Mutations in a minibinder against a DUF1871 protein

The target was the DUF1871 domain-containing protein from Staphylococcus massiliensis.

Target sequence: MNNNDLNIELYKLIANWNPMNFDDPTLGDAEVYEVMDQVHQLGEPDKIAHEIQNIYQFSFETTIPYERCKAIADQAVALKSSCKVN

Starting binder sequence: GLSKKEILNALKKGKLELYKAAQSGKLTDEMFIEILEELKGLSPLIAEIIEEAKKEAKEGPMSPKDMIDVVSSLIKIIKNSN

The predicted pose of the binder on its target:
């Protein structure tokens, strides 16, 4: 998977997760891109999960349970790992 | 004036108001303009950006995503400021 494909797959993963259950998931695009930035900047799924909690707490005053954020962080890191073969 | 943290909190609350209205199907151009007018008092920079956003709103219809993206852009600008 090349880097352009990685960003497409990261967007799909995080946008489809739609933790706020928006009828139009694109309403949350700003937060999706913030999560993607954290995935690119951080390597540890635990740190990414905590940053996901911070992002959604700031934007929506909502604490998503850590285990839900950890599941997304683990999947995002797995996508990153499959990309860097080259 | 207001601290960076106080400004960000006020922008967040405005953005959250827009989300709630959009999710319920009640968000209108008039509600968006009212929220923007309240946010203008946060700083001169925000007031300038809001006046430009109001001009663009008059040029054509805005979707709920467009309205929310205006406030998201303000938050990003303030987060990146010193």
């Amino acid at each position: 998977m090349n880097n352009n494909d990685l960003n497409i797959e990261l967007y799909k993963l995080i946008a489809n997760w739609n933790p706020m259950n928006f009828d139009d998931p694109t309403l949350g695009d700003a937060e999706v891109y913030e999560v993607m930035d954290q995935v690119h900047q951080l390597g540890e799924p635990d740190k990414i999960a905590h940053e996901i909690q911070n992002i959604y707490q700031f934007s929506f005053e909502t604490t998503i349970p850590y285990e839900r954020c950890k599941a997304i962080a683990d999947q995002a890191v797995a996508l990153k790992s499959s990309c860097k073969v080259n | 004036g207001l601290s960076k943290k106080e400004i960000l909190n006020a922008l967040k609350k405005g953005k959250l108001e827009l989300y709630k209205a959009a999710q319920s199907g009640k968000l209108t151009d008039e509600m968006f303009i009212e929220i923007l007018e309240e946010l203008k008092g946060l700083s001169p920079l925000i007031a300038e950006i809001i006046e430009e956003a109001k001009k663009e709103a008059k040029e054509g219809p805005m979707s709920p995503k467009d309205m929310i993206d205006v406030v998201s852009s303000l938050i990003k600008i303030i987060k990146n400021s010193n």

All structures and mutational effects described here were inferred by computational prediction, and none was measured.

1. The first variant combined p.Leu8Ile and p.Lys15Met in helix 1 of the starting binder, which served as the reference. Leu8 had grazed target Phe58, and Lys15 had formed a salt bridge with target Glu31. When the pair was introduced, predicted binding was greatly weakened. The variant could not be placed reliably on the target. Methionine cannot pair with a carboxylate, a plausible cost, although the branched isoleucine may also have contributed.

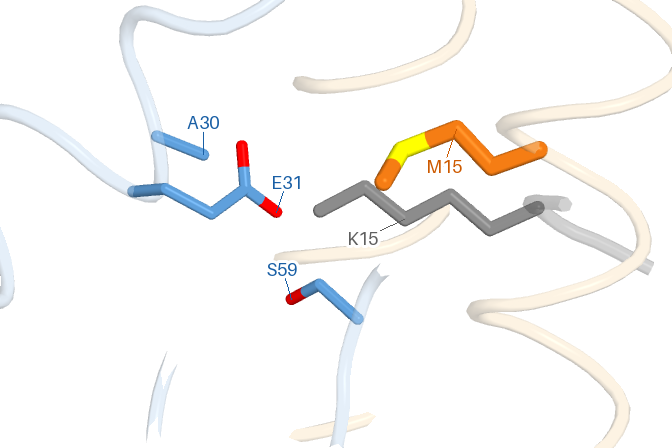
The p.Lys15Met site, overlaid on the reference pose near target Ala30, Glu31 and Ser59, with the old side chain gray, the new one orange and target residues blue. Dashes in these pictures mark polar contacts in a single prediction; the text follows the consensus of the predictions, so the two can differ.

2. The mutation p.Lys12Arg changed a helix 1 residue that lay against target Phe58 and formed a salt bridge with target Glu61. Introduced into this binder, it had essentially no predicted effect on binding. Arginine kept both interactions and reached target Ser59, while binder Ile68 met target Leu27. Either long, positive side chain apparently served here, and the reference stayed as it was.

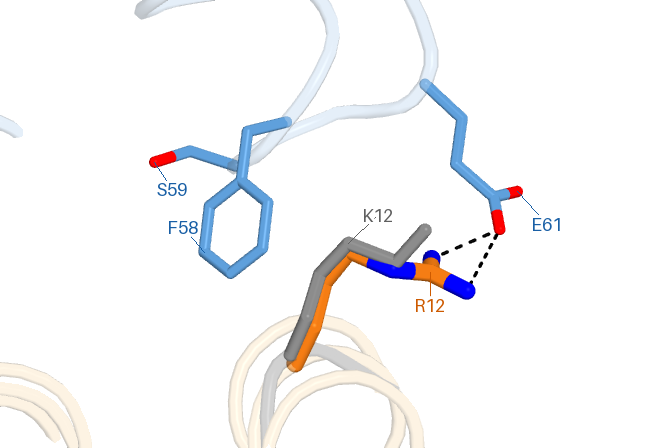
The p.Lys12Arg site with target Phe58, Ser59 and Glu61.

3. Next, p.Leu16Lys in helix 1 was paired with p.Lys79Phe in helix 4. Leu16 had rested on target Phe60 and Glu61, and Lys79 had made a salt bridge with target Glu34. The prediction was that these mutations left the binder holding the target far less tightly. No dependable pose emerged. One mutation put charge beside an aromatic ring and the other removed an ion pair, so either could have been responsible.

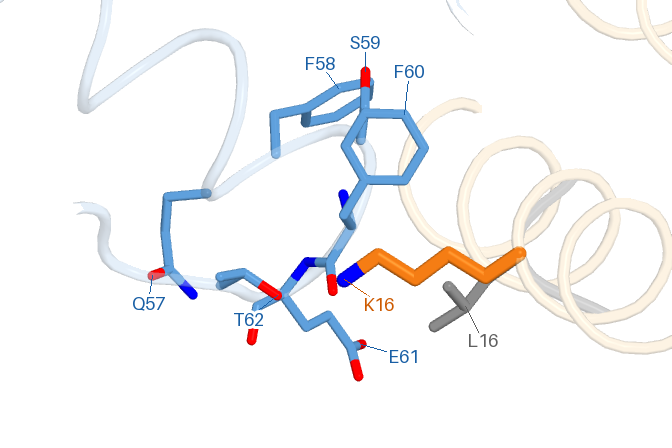
The p.Leu16Lys site, overlaid on the reference pose beside target Phe58, Phe60 and Glu61.

4. This variant joined p.Lys12Arg to p.Tyr19Leu, also in helix 1. Lys12 had contacted target Phe58 and Glu61; Tyr19 had packed against target Phe22, Leu27 and Phe60 and hydrogen-bonded to Glu31 and the Leu27 backbone. The pair was classified as affinity-enhancing in the prediction and became the reference. Arg12 retained the lysine's partners, and Leu19 kept the hydrophobic contacts without the hydrogen bonds. Binder Gln23 also lost its bond to the target Asn21 backbone. Since p.Lys12Arg alone had been neutral, the gain pointed to leucine, which perhaps fitted this nonpolar patch more comfortably than the larger tyrosine.

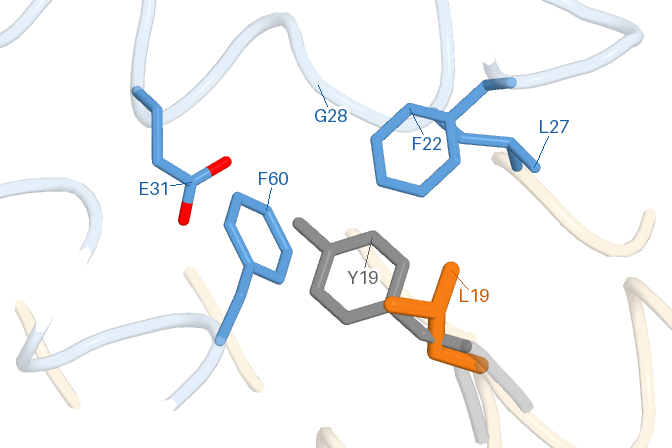
The p.Tyr19Leu site among target Phe22, Leu27, Glu31 and Phe60.

5. The mutations p.Lys15Arg and p.Ile75Leu altered the salt-bridge partner of target Glu31 and a helix 4 residue that leaned on target Phe58. The predicted call was enhanced binding, and both entered the reference. Arg15 kept the salt bridge and added a hydrogen bond to the target Leu27 backbone, while Leu75 stayed on Phe58. Binder Gln23 gained a bond to the target Asp23 backbone, though binder Leu8 and Lys79 lost their packing on Phe58, as did binder Lys65 on target Asp29. Arginine's ability to serve several acceptors may have helped, but its share could not be separated from leucine's.

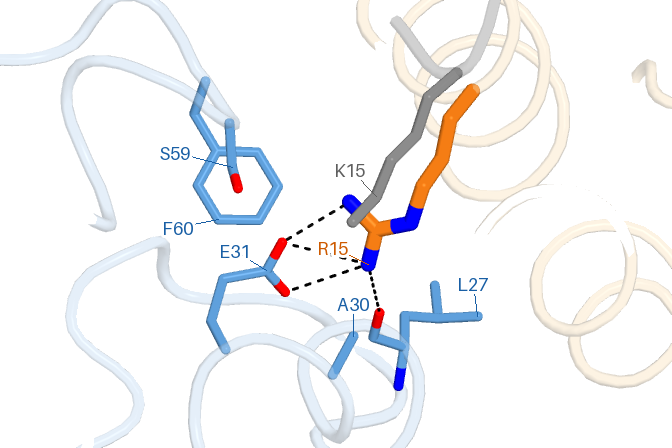
The p.Lys15Arg site near target Leu27, Ala30 and Glu31.

6. In the next variant, p.Leu19Glu accompanied p.Lys65Ser. Leu19 had nestled among target Phe22, Leu27 and Phe60, while Lys65, in helix 4, had touched target Thr26 and formed a salt bridge with target Asp29. Against the reference, the variant was predicted to be a much poorer binder. Its position on the target was uncertain. Burying a carboxylate among nonpolar groups is costly, and the missing salt bridge probably compounded the problem.

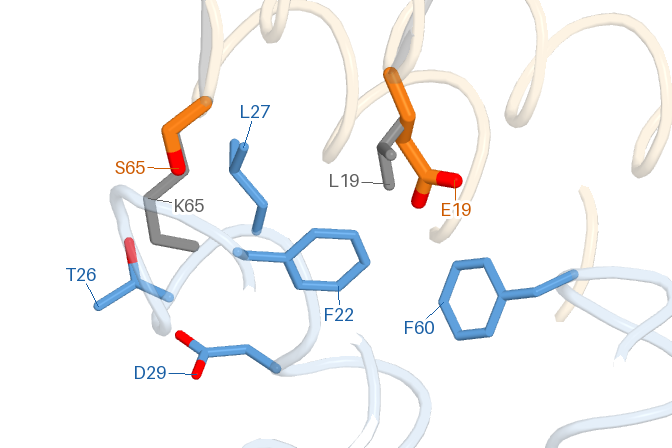
The p.Leu19Glu and p.Lys65Ser sites, overlaid on the reference pose with target Phe22, Thr26, Leu27, Asp29 and Phe60.

7. The mutation p.Lys65Ser was then made alone, again replacing the lysine that contacted target Thr26 and Asp29. When it was introduced into the reference, modelled binding was weakened. Serine merely brushed target Thr26 and Leu27, and was presumably too short and lacked the charge to engage Asp29. The milder loss here implied that Glu19 had done additional harm in variant 6.

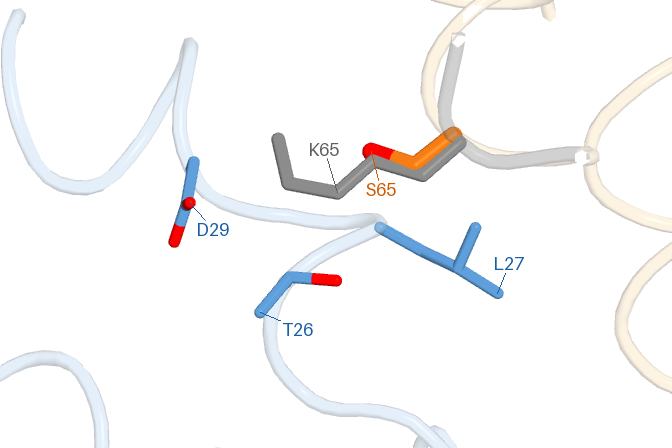
The p.Lys65Ser site with target Thr26, Leu27 and Asp29.

8. The pair p.Leu16Phe and p.Leu75Ile replaced leucines that sat against target Phe60 and Glu61 and against target Phe58, respectively. In this binder, the mutations severely impaired predicted binding. Phe16 touched only Phe60, Ile75 had no consistent partner, and binder Arg12 lost a hydrogen bond to the Phe58 backbone. Isoleucine had reached Phe58 in the starting design, so the bulkier ring at position 16 may have shifted the fit, although neither mutation was tested alone.

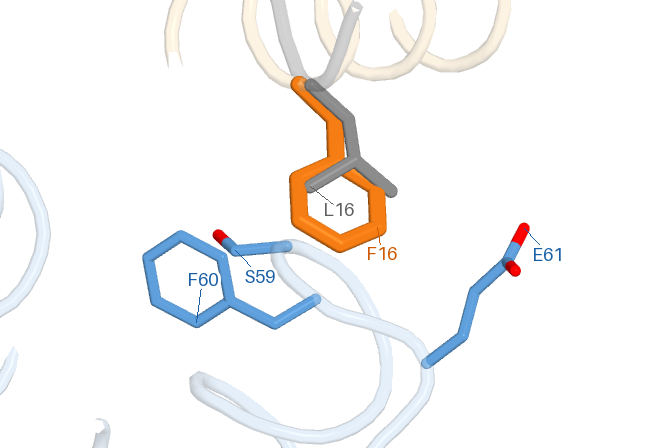
The p.Leu16Phe site beside target Ser59, Phe60 and Glu61.

9. Adjacent helix 1 residues were changed by p.Arg15Ile and p.Leu16Asp. Arg15 had engaged target Glu31 and the Leu27 backbone, and Leu16 had covered target Phe60 and Glu61. The resulting binder was expected to bind far less tightly. No convincing complex was obtained. Isoleucine could make neither of arginine's polar interactions, and aspartate brought negative charge toward Glu61, so both were plausible liabilities.

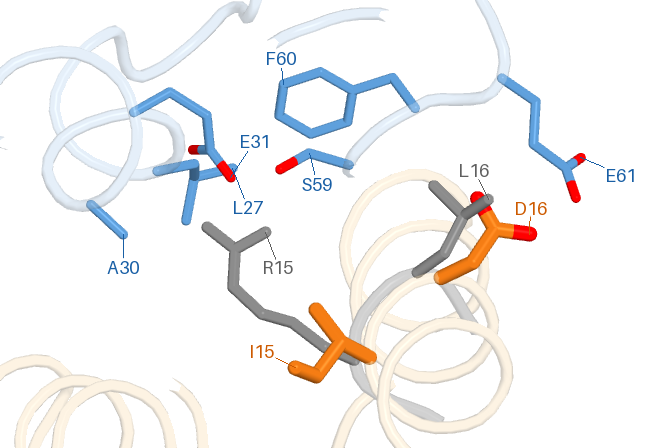
The p.Arg15Ile and p.Leu16Asp sites, overlaid on the reference pose near target Leu27, Glu31, Phe60 and Glu61.

10. Another variant carried p.Leu8Phe and p.Arg12Glu. Leu8 had only skimmed target Phe58, whereas Arg12 had lain along target Phe58, Ser59 and Glu61, bonding to the Phe58 backbone and pairing with the Glu61 carboxylate. The computed classification was strongly affinity-reducing. The binder had no well-defined placement. Charge reversal could have turned attraction to Glu61 into repulsion, and crowding by Phe8 could not be excluded.

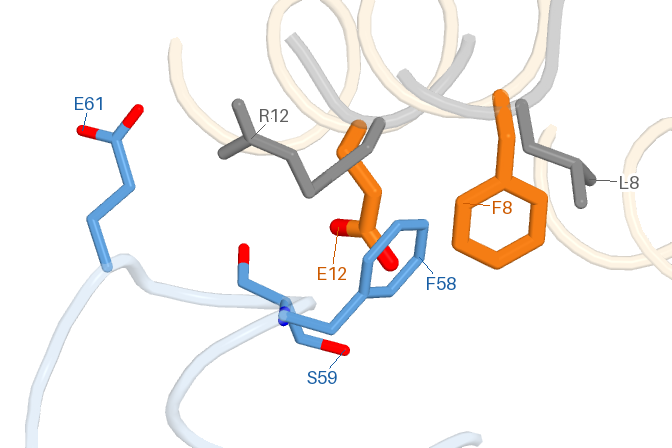
The p.Arg12Glu and p.Leu8Phe sites, overlaid on the reference pose with target Phe58, Ser59 and Glu61.

11. The mutations p.Arg12Trp and p.Leu75Gly both affected residues in contact with target Phe58; Arg12 had also engaged target Ser59 and Glu61. The prediction called for sharply reduced binding. The variant lacked a trustworthy pose. Tryptophan offered bulk without charge, while glycine removed a packing side chain and tends to destabilize helices. Together they probably dismantled the binder's hold around Phe58.

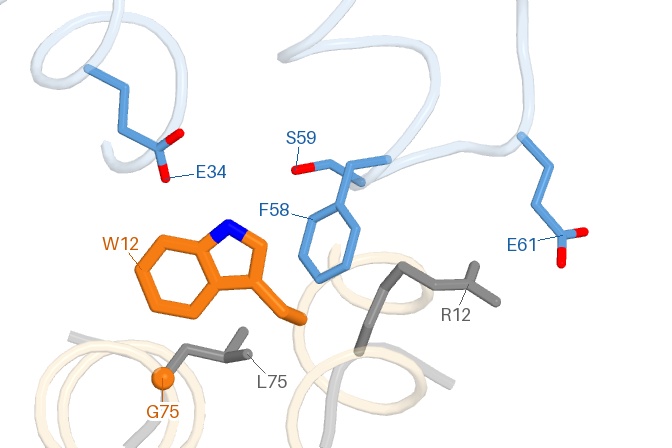
The p.Arg12Trp and p.Leu75Gly sites, overlaid on the reference pose near target Glu34, Phe58, Ser59 and Glu61.

12. Next came p.Gln23Thr with p.Lys65Met. Gln23, in helix 1, had touched Phe22 and bonded to the Asp23 backbone in a target loop; Lys65 had contacted target Thr26 and Asp29. Relative to the reference, the pair was predicted to leave a far poorer binder. No reliable binding arrangement was found. Methionine approximated lysine's length without its charge, and the short, branched threonine may have been unable to reach the loop backbone.

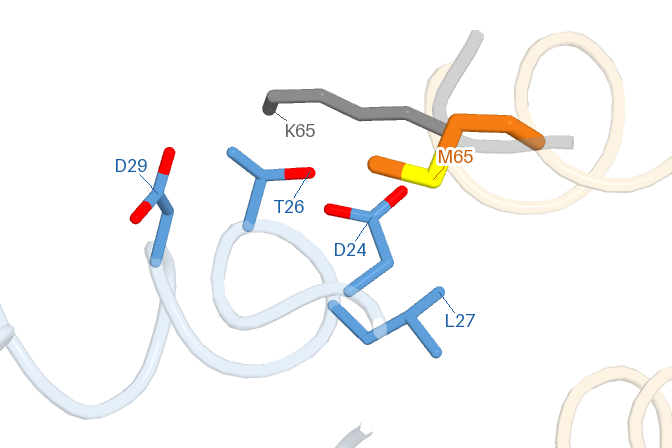
The p.Lys65Met site near target Asp24, Thr26, Leu27 and Asp29.

13. The mutation p.Gln23Leu was combined with p.Ser72Asp. Binder Gln23 had contacted target Phe22 and Asp23, while binder Ser72 in helix 4 had lightly touched target Ala30. With both introduced, predicted binding was greatly weakened. The pose was again unresolved. A leucine side chain cannot hydrogen-bond, and Asp72 may have been unwelcome near a target surface already rich in acidic residues.

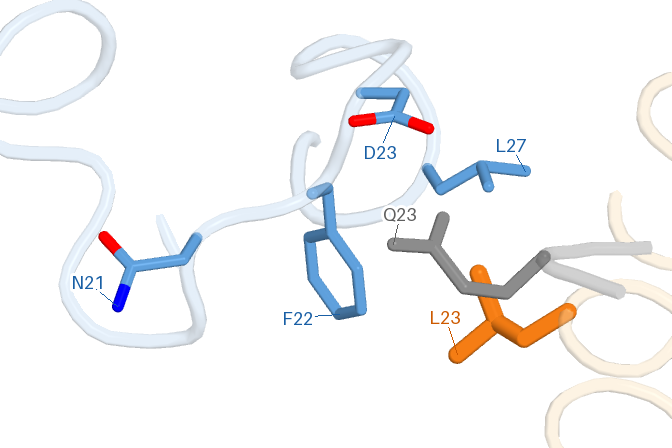
The p.Gln23Leu site beside target Asn21, Phe22, Asp23 and Leu27.

14. The same glutamine, the partner of target Phe22 and Asp23, was changed by p.Gln23Asp, together with p.Lys65Leu at the contact with target Thr26 and Asp29. In this binder, the pair impaired modelled binding. The new aspartate touched target Phe22 and Leu27 and kept the backbone hydrogen bond, but lay close to the like charge of target Asp23. Leu65 touched only Leu27, and binder Leu19 drew away from Phe22. Repulsion and the lost salt bridge were both likely costs.

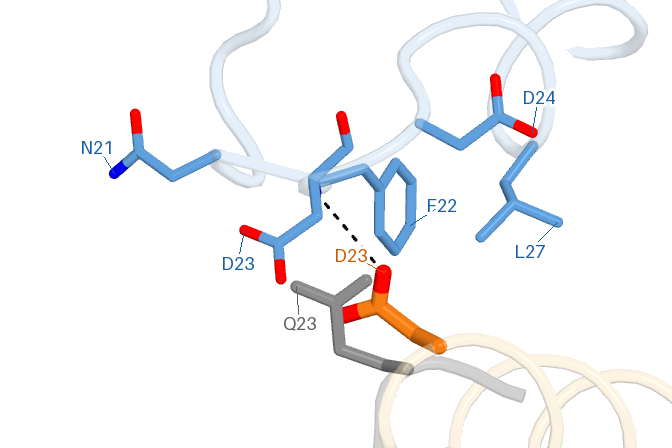
The p.Gln23Asp site with target Phe22, Asp23, Asp24 and Leu27.

15. The single mutation p.Lys13Asn changed a helix 1 residue with no persistent target contact. It was predicted to leave the binder holding the target far more tightly, and the variant became the reference. Asn13 made no persistent contact either, but binder Leu8 and Lys79 again packed against target Phe58. Binder Arg12 no longer formed its salt bridge with target Glu61. A subtle repositioning of the helices was possible, but the contacts did not explain so large a gain.

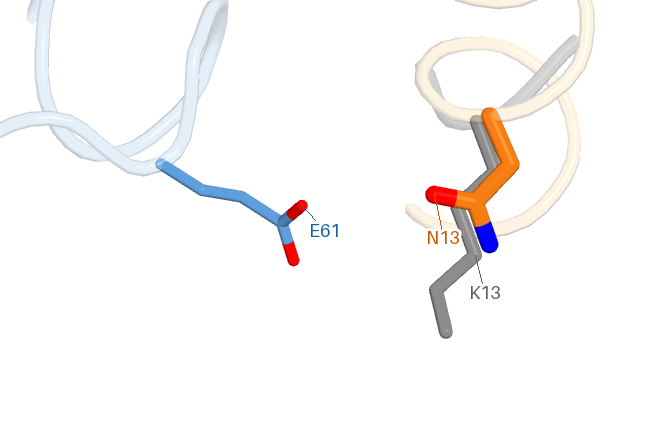
The p.Lys13Asn site with target Glu61.

16. The mutations p.Arg12Lys and p.Arg15Lys restored the original lysines. Arg12 had contacted target Phe58, Ser59 and Glu61, and Arg15 had paired with target Glu31; they had also hydrogen-bonded to the target backbone at Phe58 and Leu27, respectively. The variant was classified as strongly affinity-reducing in the prediction. Lys12 touched Phe58 and paired with Glu61, and Lys15 paired with Glu31, but both backbone bonds vanished, as did that from binder Gln23 to target Asp23. Positive charge alone therefore seemed insufficient. The neutral result of variant 2 hinted that position 15 mattered more, although the background had since changed.

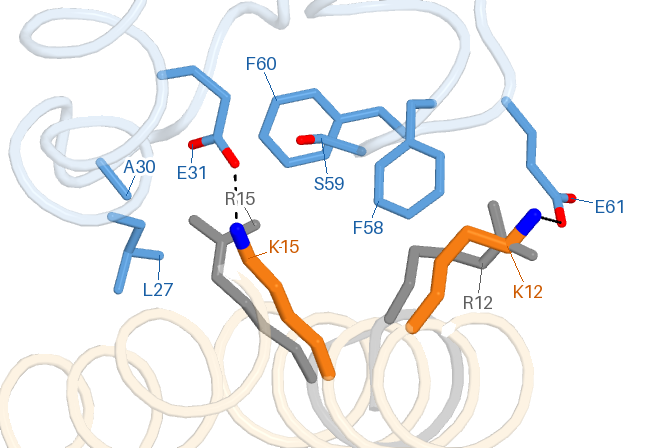
The p.Arg12Lys and p.Arg15Lys sites with target Leu27, Glu31, Phe58 and Glu61.

17. The mutations p.Asp29Ser and p.Ile49Val lay in binder helices 2 and 3, at positions without lasting target contacts. The predicted call was no appreciable change in binding, and the reference was retained. Neither new residue engaged the target, which probably explained the tolerance, although binder Gln23 lost its hydrogen bond to the target Asp23 backbone.

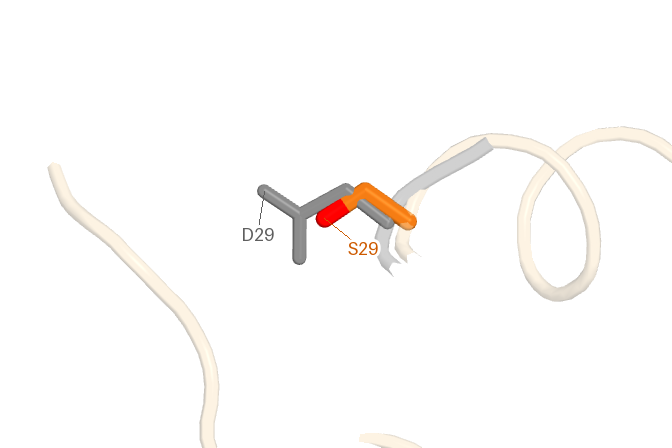
The p.Asp29Ser site in the binder, with no target residue near enough to be drawn.

The best design was variant 15, carrying p.Lys12Arg, p.Lys13Asn, p.Lys15Arg, p.Tyr19Leu and p.Ile75Leu. Its interface was modelled with confidence, and its predicted binding was far better than that of the starting design.

Final binder sequence: GLSKKEILNALRNGRLELLKAAQSGKLTDEMFIEILEELKGLSPLIAEIIEEAKKEAKEGPMSPKDMIDVVSSLLKIIKNSN

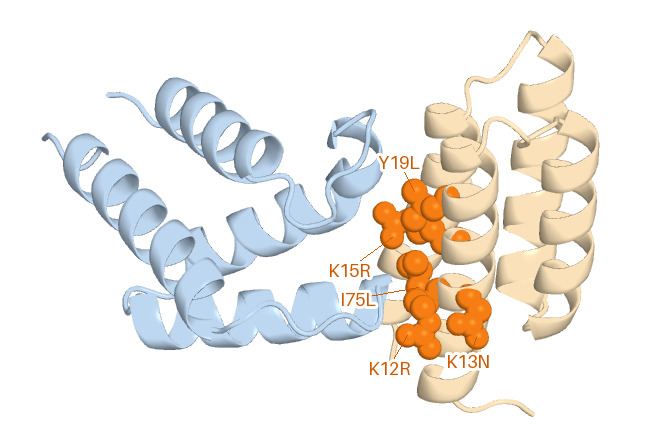
The final complex, with the target pale blue, the binder pale orange and side chains that differ from the start shown as orange spheres.

The predictions favored a binder that used helices 1 and 4 to cover the target's nonpolar side chains and meet the surrounding acids with positive charge. Leucine suited binder position 19 against target Phe22, Leu27 and Phe60, position 16 against Phe60, and positions 8 and 75 against Phe58. Arginines at binder positions 12 and 15 reached the target backbone, with Arg15 also pairing with target Glu31. Binder Lys65 and Lys79 complemented target Asp29 and Glu34, and binder Gln23 offered an uncharged polar partner to the loop at target Phe22 and Asp23. Asparagine was strongly preferred to lysine at binder position 13, for unclear reasons.

The predictions disfavored shortening Lys65 to serine. On the less certain evidence of paired mutations, they also argued against charge at binder positions 16 and 19, large aromatic rings at 8, 12 and 16, glycine at 75, loss of positive charge at 12, 15 or 79, and new acidic residues facing this already acidic surface.